Researcher: The target is a bacterial DUF5615 domain-containing protein: MIRFLVDAHLPFRLVRLLRERGYDALHTSELPRGNATKDSEINALSLREKRVVVSKDADFIQSLILRGEPYKLLLVSTGNISNQVLEALFLEQLDVLCELLNTYRYVELGRAEIVAHL

The starting binder is a nanobody, numbered sequentially along its chain: QVQLQESGGGLVQPGGSLRLSCAASGFTVDKALMSWVRQAPGEGREWVSSIRRASNFKFYAKSVKGRFTIARDNVKNTLYLLMDSLKSDDTAVYYCAKGDGLLIGSFDSWGQGTQVTVSS

Predicted starting complex, target first:
Amino acid sequence: MIRFLVDAHLPFRLVRLLRERGYDALHTSELPRGNATKDSEINALSLREKRVVVSKDADFIQSLILRGEPYKLLLVSTGNISNQVLEALFLEQLDVLCELLNTYRYVELGRAEIVAHL
Amino acid sequence: QVQLQESGGGLVQPGGSLRLSCAASGFTVDKALMSWVRQAPGEGREWVSSIRRASNFKFYAKSVKGRFTIARDNVKNTLYLLMDSLKSDDTAVYYCAKGDGLLIGSFDSWGQGTQVTVSS
Repeated sequence: MIRFLVDAHLPFRLVRLLRERGYDALHTSELPRGNATKDSEINALSLREKRVVVSKDADFIQSLILRGEPYKLLLVSTGNISNQVLEALFLEQLDVLCELLNTYRYVELGRAEIVAHL
Repeated sequence: QVQLQESGGGLVQPGGSLRLSCAASGFTVDKALMSWVRQAPGEGREWVSSIRRASNFKFYAKSVKGRFTIARDNVKNTLYLLMDSLKSDDTAVYYCAKGDGLLIGSFDSWGQGTQVTVSS
């Protein structure tokens, strides 16, 4: 069962919606350092607890390729859409996202397509 | 009775293009998650691309993103794979498959496959 770690740039409501679906999901705002949580702390938690990092920040791609951290990455590359539209899109595609994340370490969610990397 | 029939494979030079077709009968392609899977000699099956039922939402493996396009024609009840910028690594038997998800083991119907060979 996939576990998530959702970055602070994504809405907290997404974490609540994931929990309602039975997923173990954390938002970085719930961590001891909250919004001050560094990427290195996110990566460490991801590796330790085997949590897929969900983020808009493409900088995680480089650390994944070069250092194998985070554990897995779900990159949100939807551009400028409302939180409500993003949340609906994410939940609509959640079944496929989870299937892909069982096999791939890096999955990219766009507005009209998903790309499975690595 | 569900049947899938692939066609359009062949021999092509690197950088070339092909269009694969998968004619479906016994169901409507718009009502299923449709996929392309390929198998290179001596390799396991590799998922390539899928299209979500009743929508244009598409899924690609990185190895084909930007080069391959999956498409559906509901009038002809046919799934397509438009392949551009072909590379030798694309040499494989390409299968059309029907299922509820992307897991190869969960596909409930397969075509016979069509051979694509990319060689100089």

Where does it sit?

Modeller: Across a helical face of the target, including L89, Q93, D95, V96, E99 and L100, and a neighbouring strand, E113 to A116. The binder's CDR2 and adjoining framework pair backbone to backbone with that strand, while CDR2 and CDR3 reach the helical face. Every structure and outcome here is computed, and none is measured.

Researcher: The first trial changes binder R to A at position 53, a CDR2 residue with no stable target contact. What would you expect that to do to binding?

Modeller: Probably strengthen it, so this becomes the current lead. Alanine makes no stable contact either, but binder L103 gains a backbone hydrogen bond to target E99. Any benefit seems indirect.

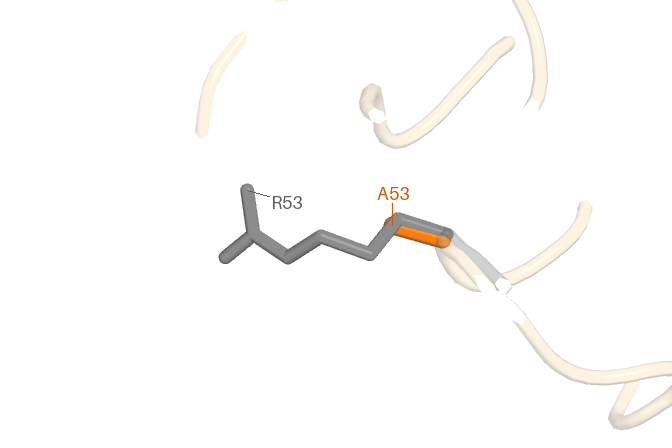
R to A at position 53, old side chain gray and new orange, with no target residue (blue in other close-ups) near enough to draw. These views use one predicted model apiece and draw its polar contacts as dashes; a bond that most other predictions lack is treated as absent in the text.

Researcher: In CDR3, L102 rests on target V96 and L100, its backbone hydrogen-bonded to E99. Does L to V at position 102 gain or lose affinity?

Modeller: It gains predicted affinity and is carried forward. Valine keeps those contacts and also lies against E99, suggesting that a shorter hydrophobic side chain fits the helix more snugly.

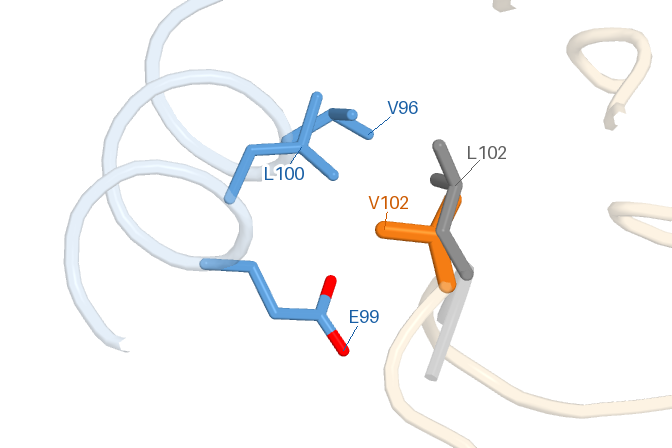
L to V at position 102, with target V96, E99 and L100.

Researcher: CDR2's F59 covers target V96 and I114, and CDR3's G101 grazes target E99. Is binding better or worse with F to M at position 59 and G to R at position 101?

Modeller: Worse, by prediction. Methionine keeps both partners and arginine leans on E99, but binder L103 loses its hydrogen bond there. Either substitution could be responsible.

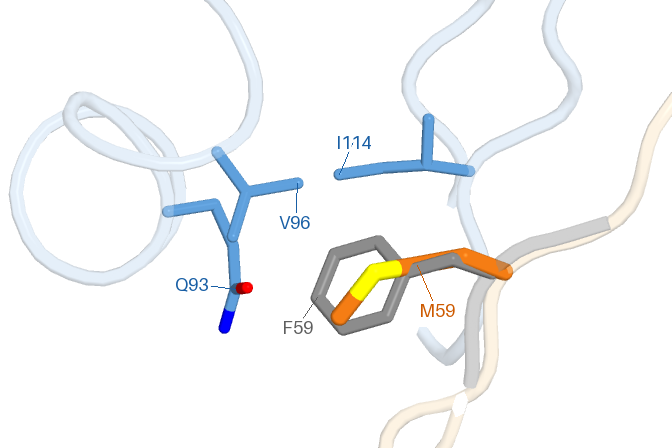
F to M at position 59, with target Q93, V96 and I114.

Researcher: CDR2's R52 touches and hydrogen-bonds target Q93 and forms a salt bridge with D95; CDR3's S106 brushes target E99. What should R to L at position 52 with S to K at position 106 do to binding?

Modeller: Probably weaken it greatly. No reliable pose emerges. Leucine cannot supply arginine's polar interactions, a plausible cause, though the lysine may contribute.

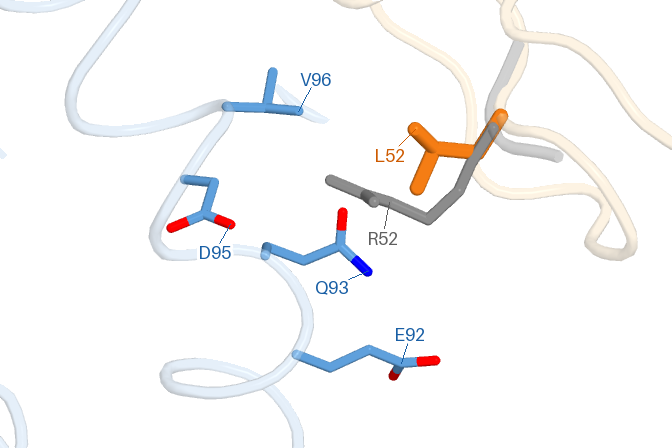
R to L at position 52, with target E92, Q93, D95 and V96.

Researcher: CDR2's A54 has no lasting target contact. Explain whether A to N at position 54 gains or loses affinity.

Modeller: It loses a great deal of predicted affinity. Asparagine finds no partner, while binder V102 loses its bond to target E99 and contact with L100, and binder K65 stops resting on target E113. The contacts leave these distant effects unexplained.

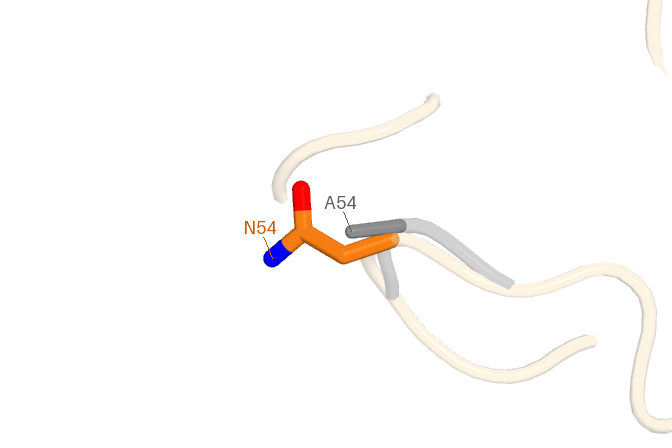
A to N at position 54, with no target residue near enough to draw.

Researcher: Binder R52 holds target Q93 and D95, and binder V102 meets target V96, E99 and L100. Tell me how binding fares with R to H at position 52 and V to A at position 102.

Modeller: Far worse in the prediction, with no dependable pose. Histidine is shorter than arginine and mostly neutral, and alanine offers less hydrophobic surface, so both could hurt.

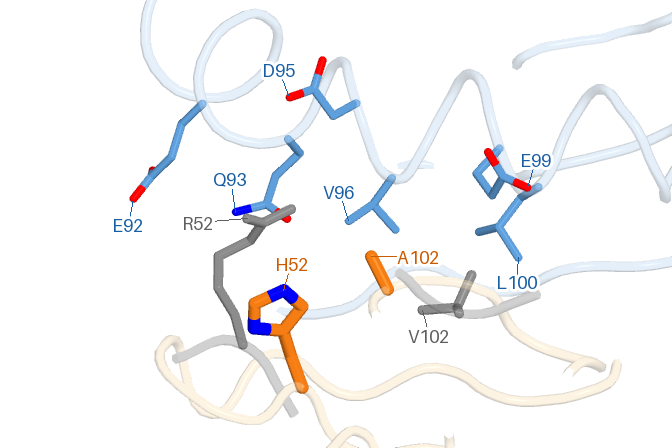
R to H at position 52 and V to A at position 102, with target Q93, D95, V96, E99 and L100.

Researcher: CDR2's F57 nestles among target L89, Q93, A112, E113 and I114, with binder F59 on target V96 and I114. What do you expect for binding from F to L at position 57 and F to M at position 59?

Modeller: Probably a large weakening. Methionine keeps its partners, but leucine misses L89 and E113. Binder R52 also loses packing against Q93, and binder L103 its bond to target E99. Removing both rings may leave this surface poorly filled.

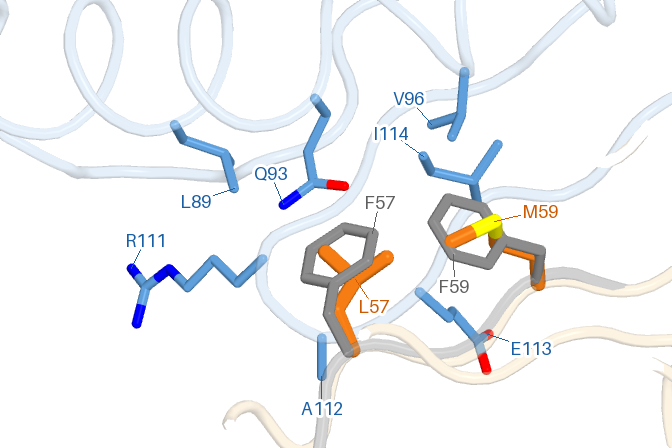
F to L at position 57 and F to M at position 59, with target L89, Q93, V96 and I114.

Researcher: Binder F57 occupies that same pocket, and CDR3's L103 touches and hydrogen-bonds target E99. Does F to Y at position 57 with L to K at position 103 gain or lose affinity?

Modeller: Neither; predicted affinity is about conserved, and the current lead stays. Tyrosine keeps the ring's contacts, adds target R111 and hydrogen-bonds the backbone of G110 and E113. Binder K62 gains target V115, but the new lysine only skims E99. Gains and losses may cancel.

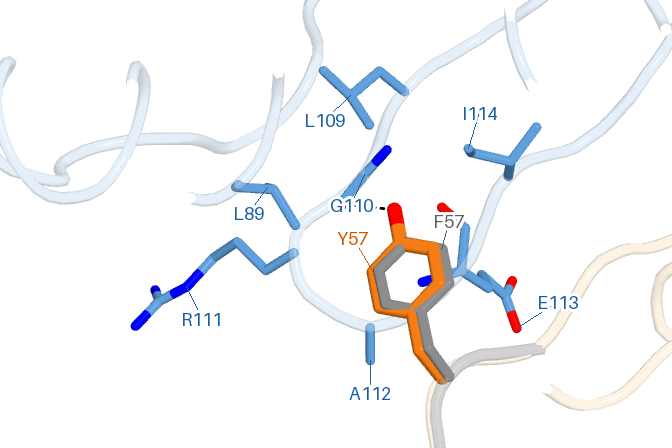
F to Y at position 57, with target L89, G110, R111 and E113.

Researcher: With binder F57 in its pocket and G101 just reaching target E99, is binding better or worse after F to D at position 57 and G to K at position 101?

Modeller: Far worse, as modelled, and no pose is trustworthy. Burying aspartate's charge beside target L89 and I114 is probably costly, though the lysine's share is unknown.

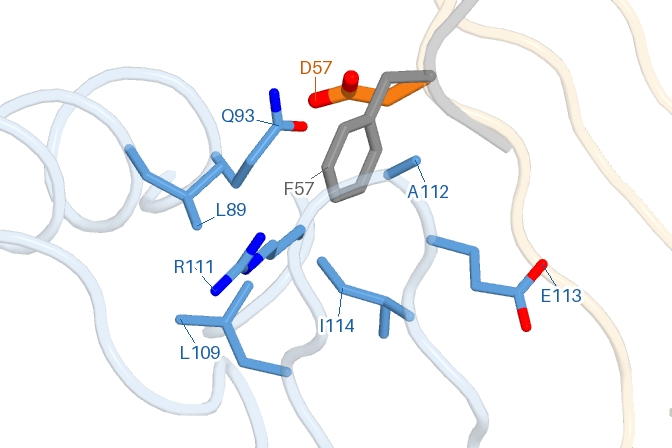
F to D at position 57, laid onto the earlier design's pose, with target L89, Q93 and I114.

Researcher: Binder F57 spans target L89 to I114 across the pocket, and binder V102 sits on target V96, E99 and L100. What would F to I at position 57 with V to K at position 102 do to binding?

Modeller: Probably weaken it sharply. The binder docks differently, with isoleucine against target H117 and lysine lacking a stable partner. Two hydrophobic anchors may have been disrupted together.

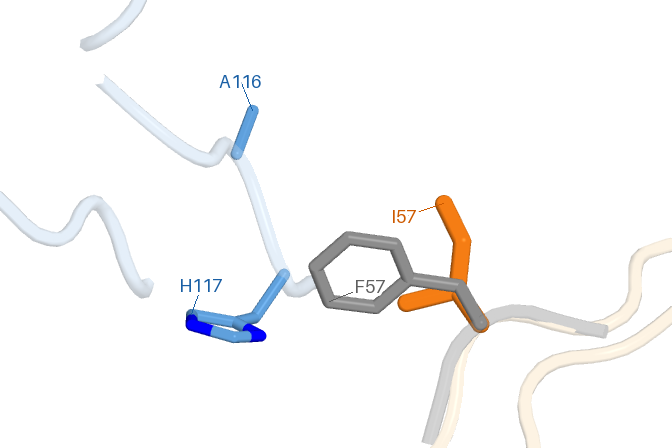
F to I at position 57, the old binder laid onto the new pose, with target A116 and H117.

Researcher: Neither I104 nor F107 in CDR3 consistently touches the target. Does I to P at position 104 with F to L at position 107 gain or lose affinity?

Modeller: It gains computed affinity, and both join the current lead. Neither new residue has a stable contact, but binder W47, F57 and L103 pick up target A116, R111 and L100, respectively. Binder R52 and V102 lose packing against target Q93 and E99 but keep their hydrogen bonds. Proline may stiffen the loop, though neither substitution is isolated.

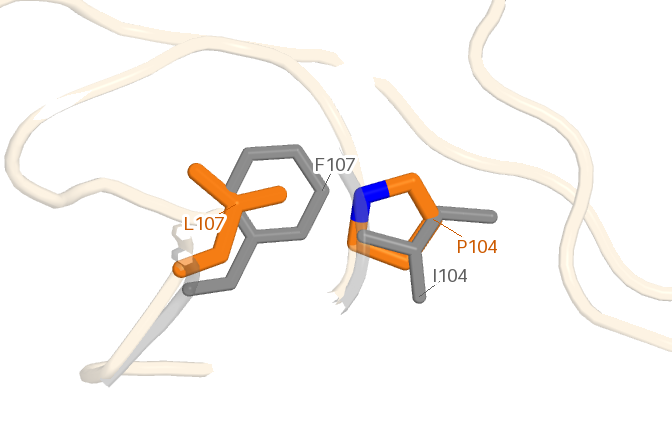
I to P at position 104 and F to L at position 107, with no target residue near enough to draw.

Researcher: Binder V102 now rests on target V96 and L100 and hydrogen-bonds E99. Does V to Y at position 102 leave binding better or worse?

Modeller: Far worse, by prediction. Tyrosine contacts V96 and E99, keeping the bond, but loses L100. Binder L103 releases E99, and binder W47 leaves target A116. The ring is probably too bulky here.

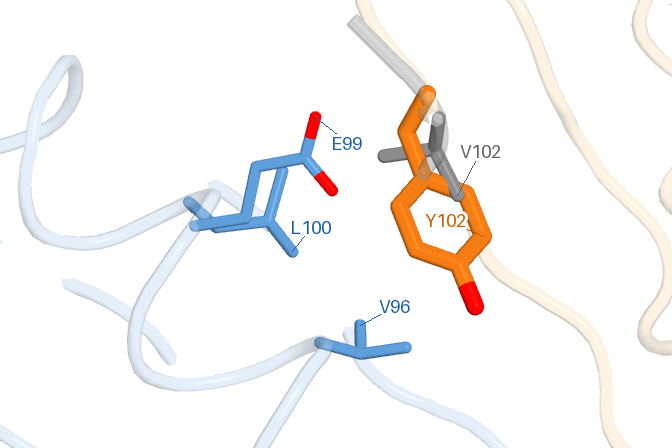
V to Y at position 102, with target V96, E99 and L100.

Researcher: CDR1's K31 has no stable target partner. What would K to T at position 31 do to binding, if anything?

Modeller: Probably nothing, so the current lead stays. Threonine has no partner either, consistent with a position outside the interface.

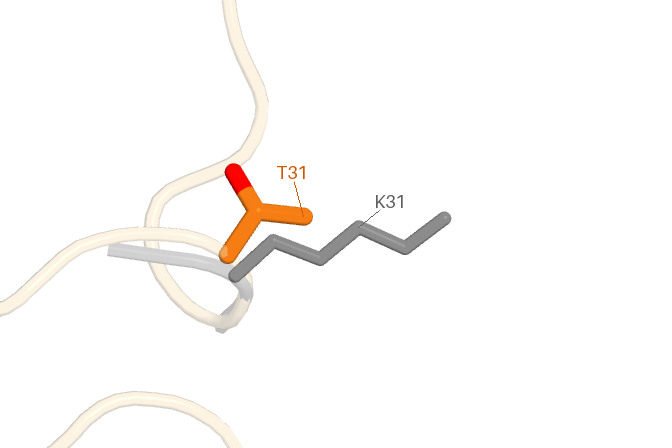
K to T at position 31, with no target residue near enough to draw.

Researcher: CDR2's K58 pairs its backbone with target A112 and I114. Does K to F at position 58 gain or lose affinity?

Modeller: It loses predicted affinity heavily. Phenylalanine holds no stable contact, and binder Y60 and K65 lose packing against target E113. The side chain apparently influences whether the backbone can pair.

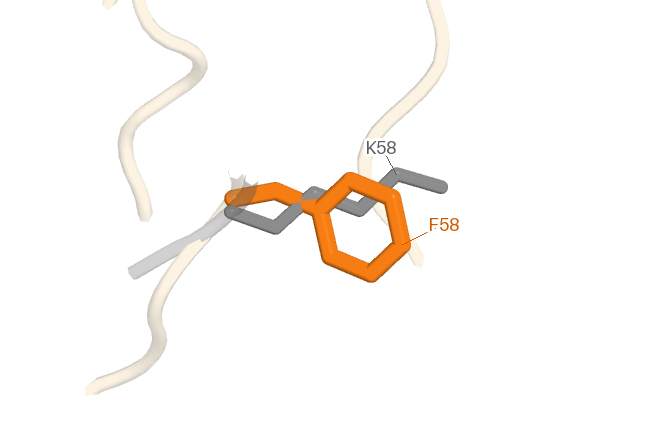
K to F at position 58, the old binder laid onto the new pose, with no target residue near enough to draw.

Researcher: Binder F57 now touches target L89, Q93 and R111 through I114. Is binding better or worse with F to L at position 57 alone?

Modeller: Worse, as modelled. Leucine retains only Q93, A112 and I114, and binder K65 loses packing against target E113. A broad aromatic ring likely fills this pocket better.

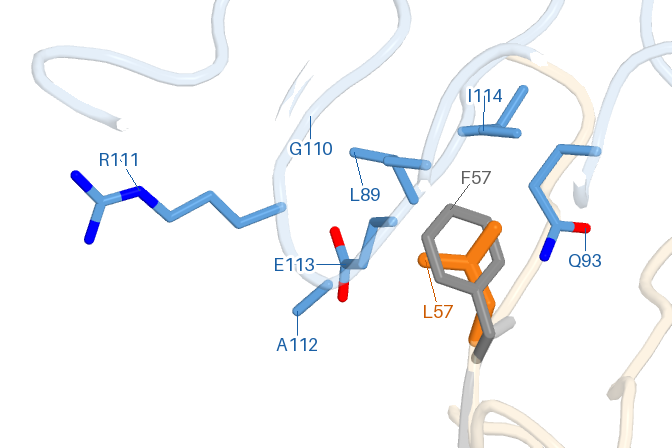
F to L at position 57, with target L89, Q93, A112 and I114.

Researcher: Binder R52 still hydrogen-bonds target Q93 and pairs with D95. What would you expect R to I at position 52 to do to binding?

Modeller: Probably weaken it greatly, leaving no credible pose. This lone substitution suggests that arginine's reach and charge matter, consistent with the leucine and histidine variants.

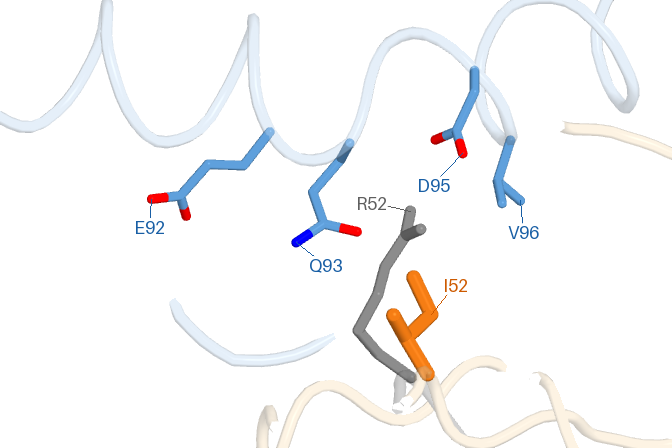
R to I at position 52, laid onto the earlier design's pose, with target E92, Q93, D95 and V96.

Researcher: Which design is best overall?

Modeller: The one carrying R to A at position 53, L to V at position 102, I to P at position 104 and F to L at position 107. It has a confidently modelled interface and is predicted to bind far better than the start: QVQLQESGGGLVQPGGSLRLSCAASGFTVDKALMSWVRQAPGEGREWVSSIRAASNFKFYAKSVKGRFTIARDNVKNTLYLLMDSLKSDDTAVYYCAKGDGVLPGSLDSWGQGTQVTVSS

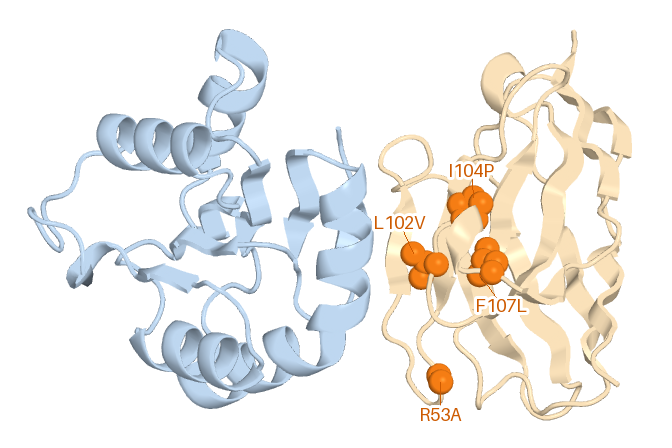
The final complex, target pale blue and binder pale orange, with side chains that differ from the start as orange spheres.

Researcher: What does this target want from a binder?

Modeller: The predictions favor arginine at binder position 52 for target Q93 and D95, an aromatic ring at position 57, and, less certainly, phenylalanine at position 59 over target V96 and I114. Binder K58, Y60 and K62 pair with the target's backbone, supported by binder K65's salt bridge to target E113 and binder W47 against target L100, Y104 and A116.

In CDR3 they favor compact, hydrophobic V102, which joins L103 and S106 in hydrogen-bonding target E99. Away from direct contact, they favor binder A53 and the P104 and L107 pair. They argue against replacing R52, removing the ring at 57, or placing asparagine at 54, phenylalanine at 58 or tyrosine at 102.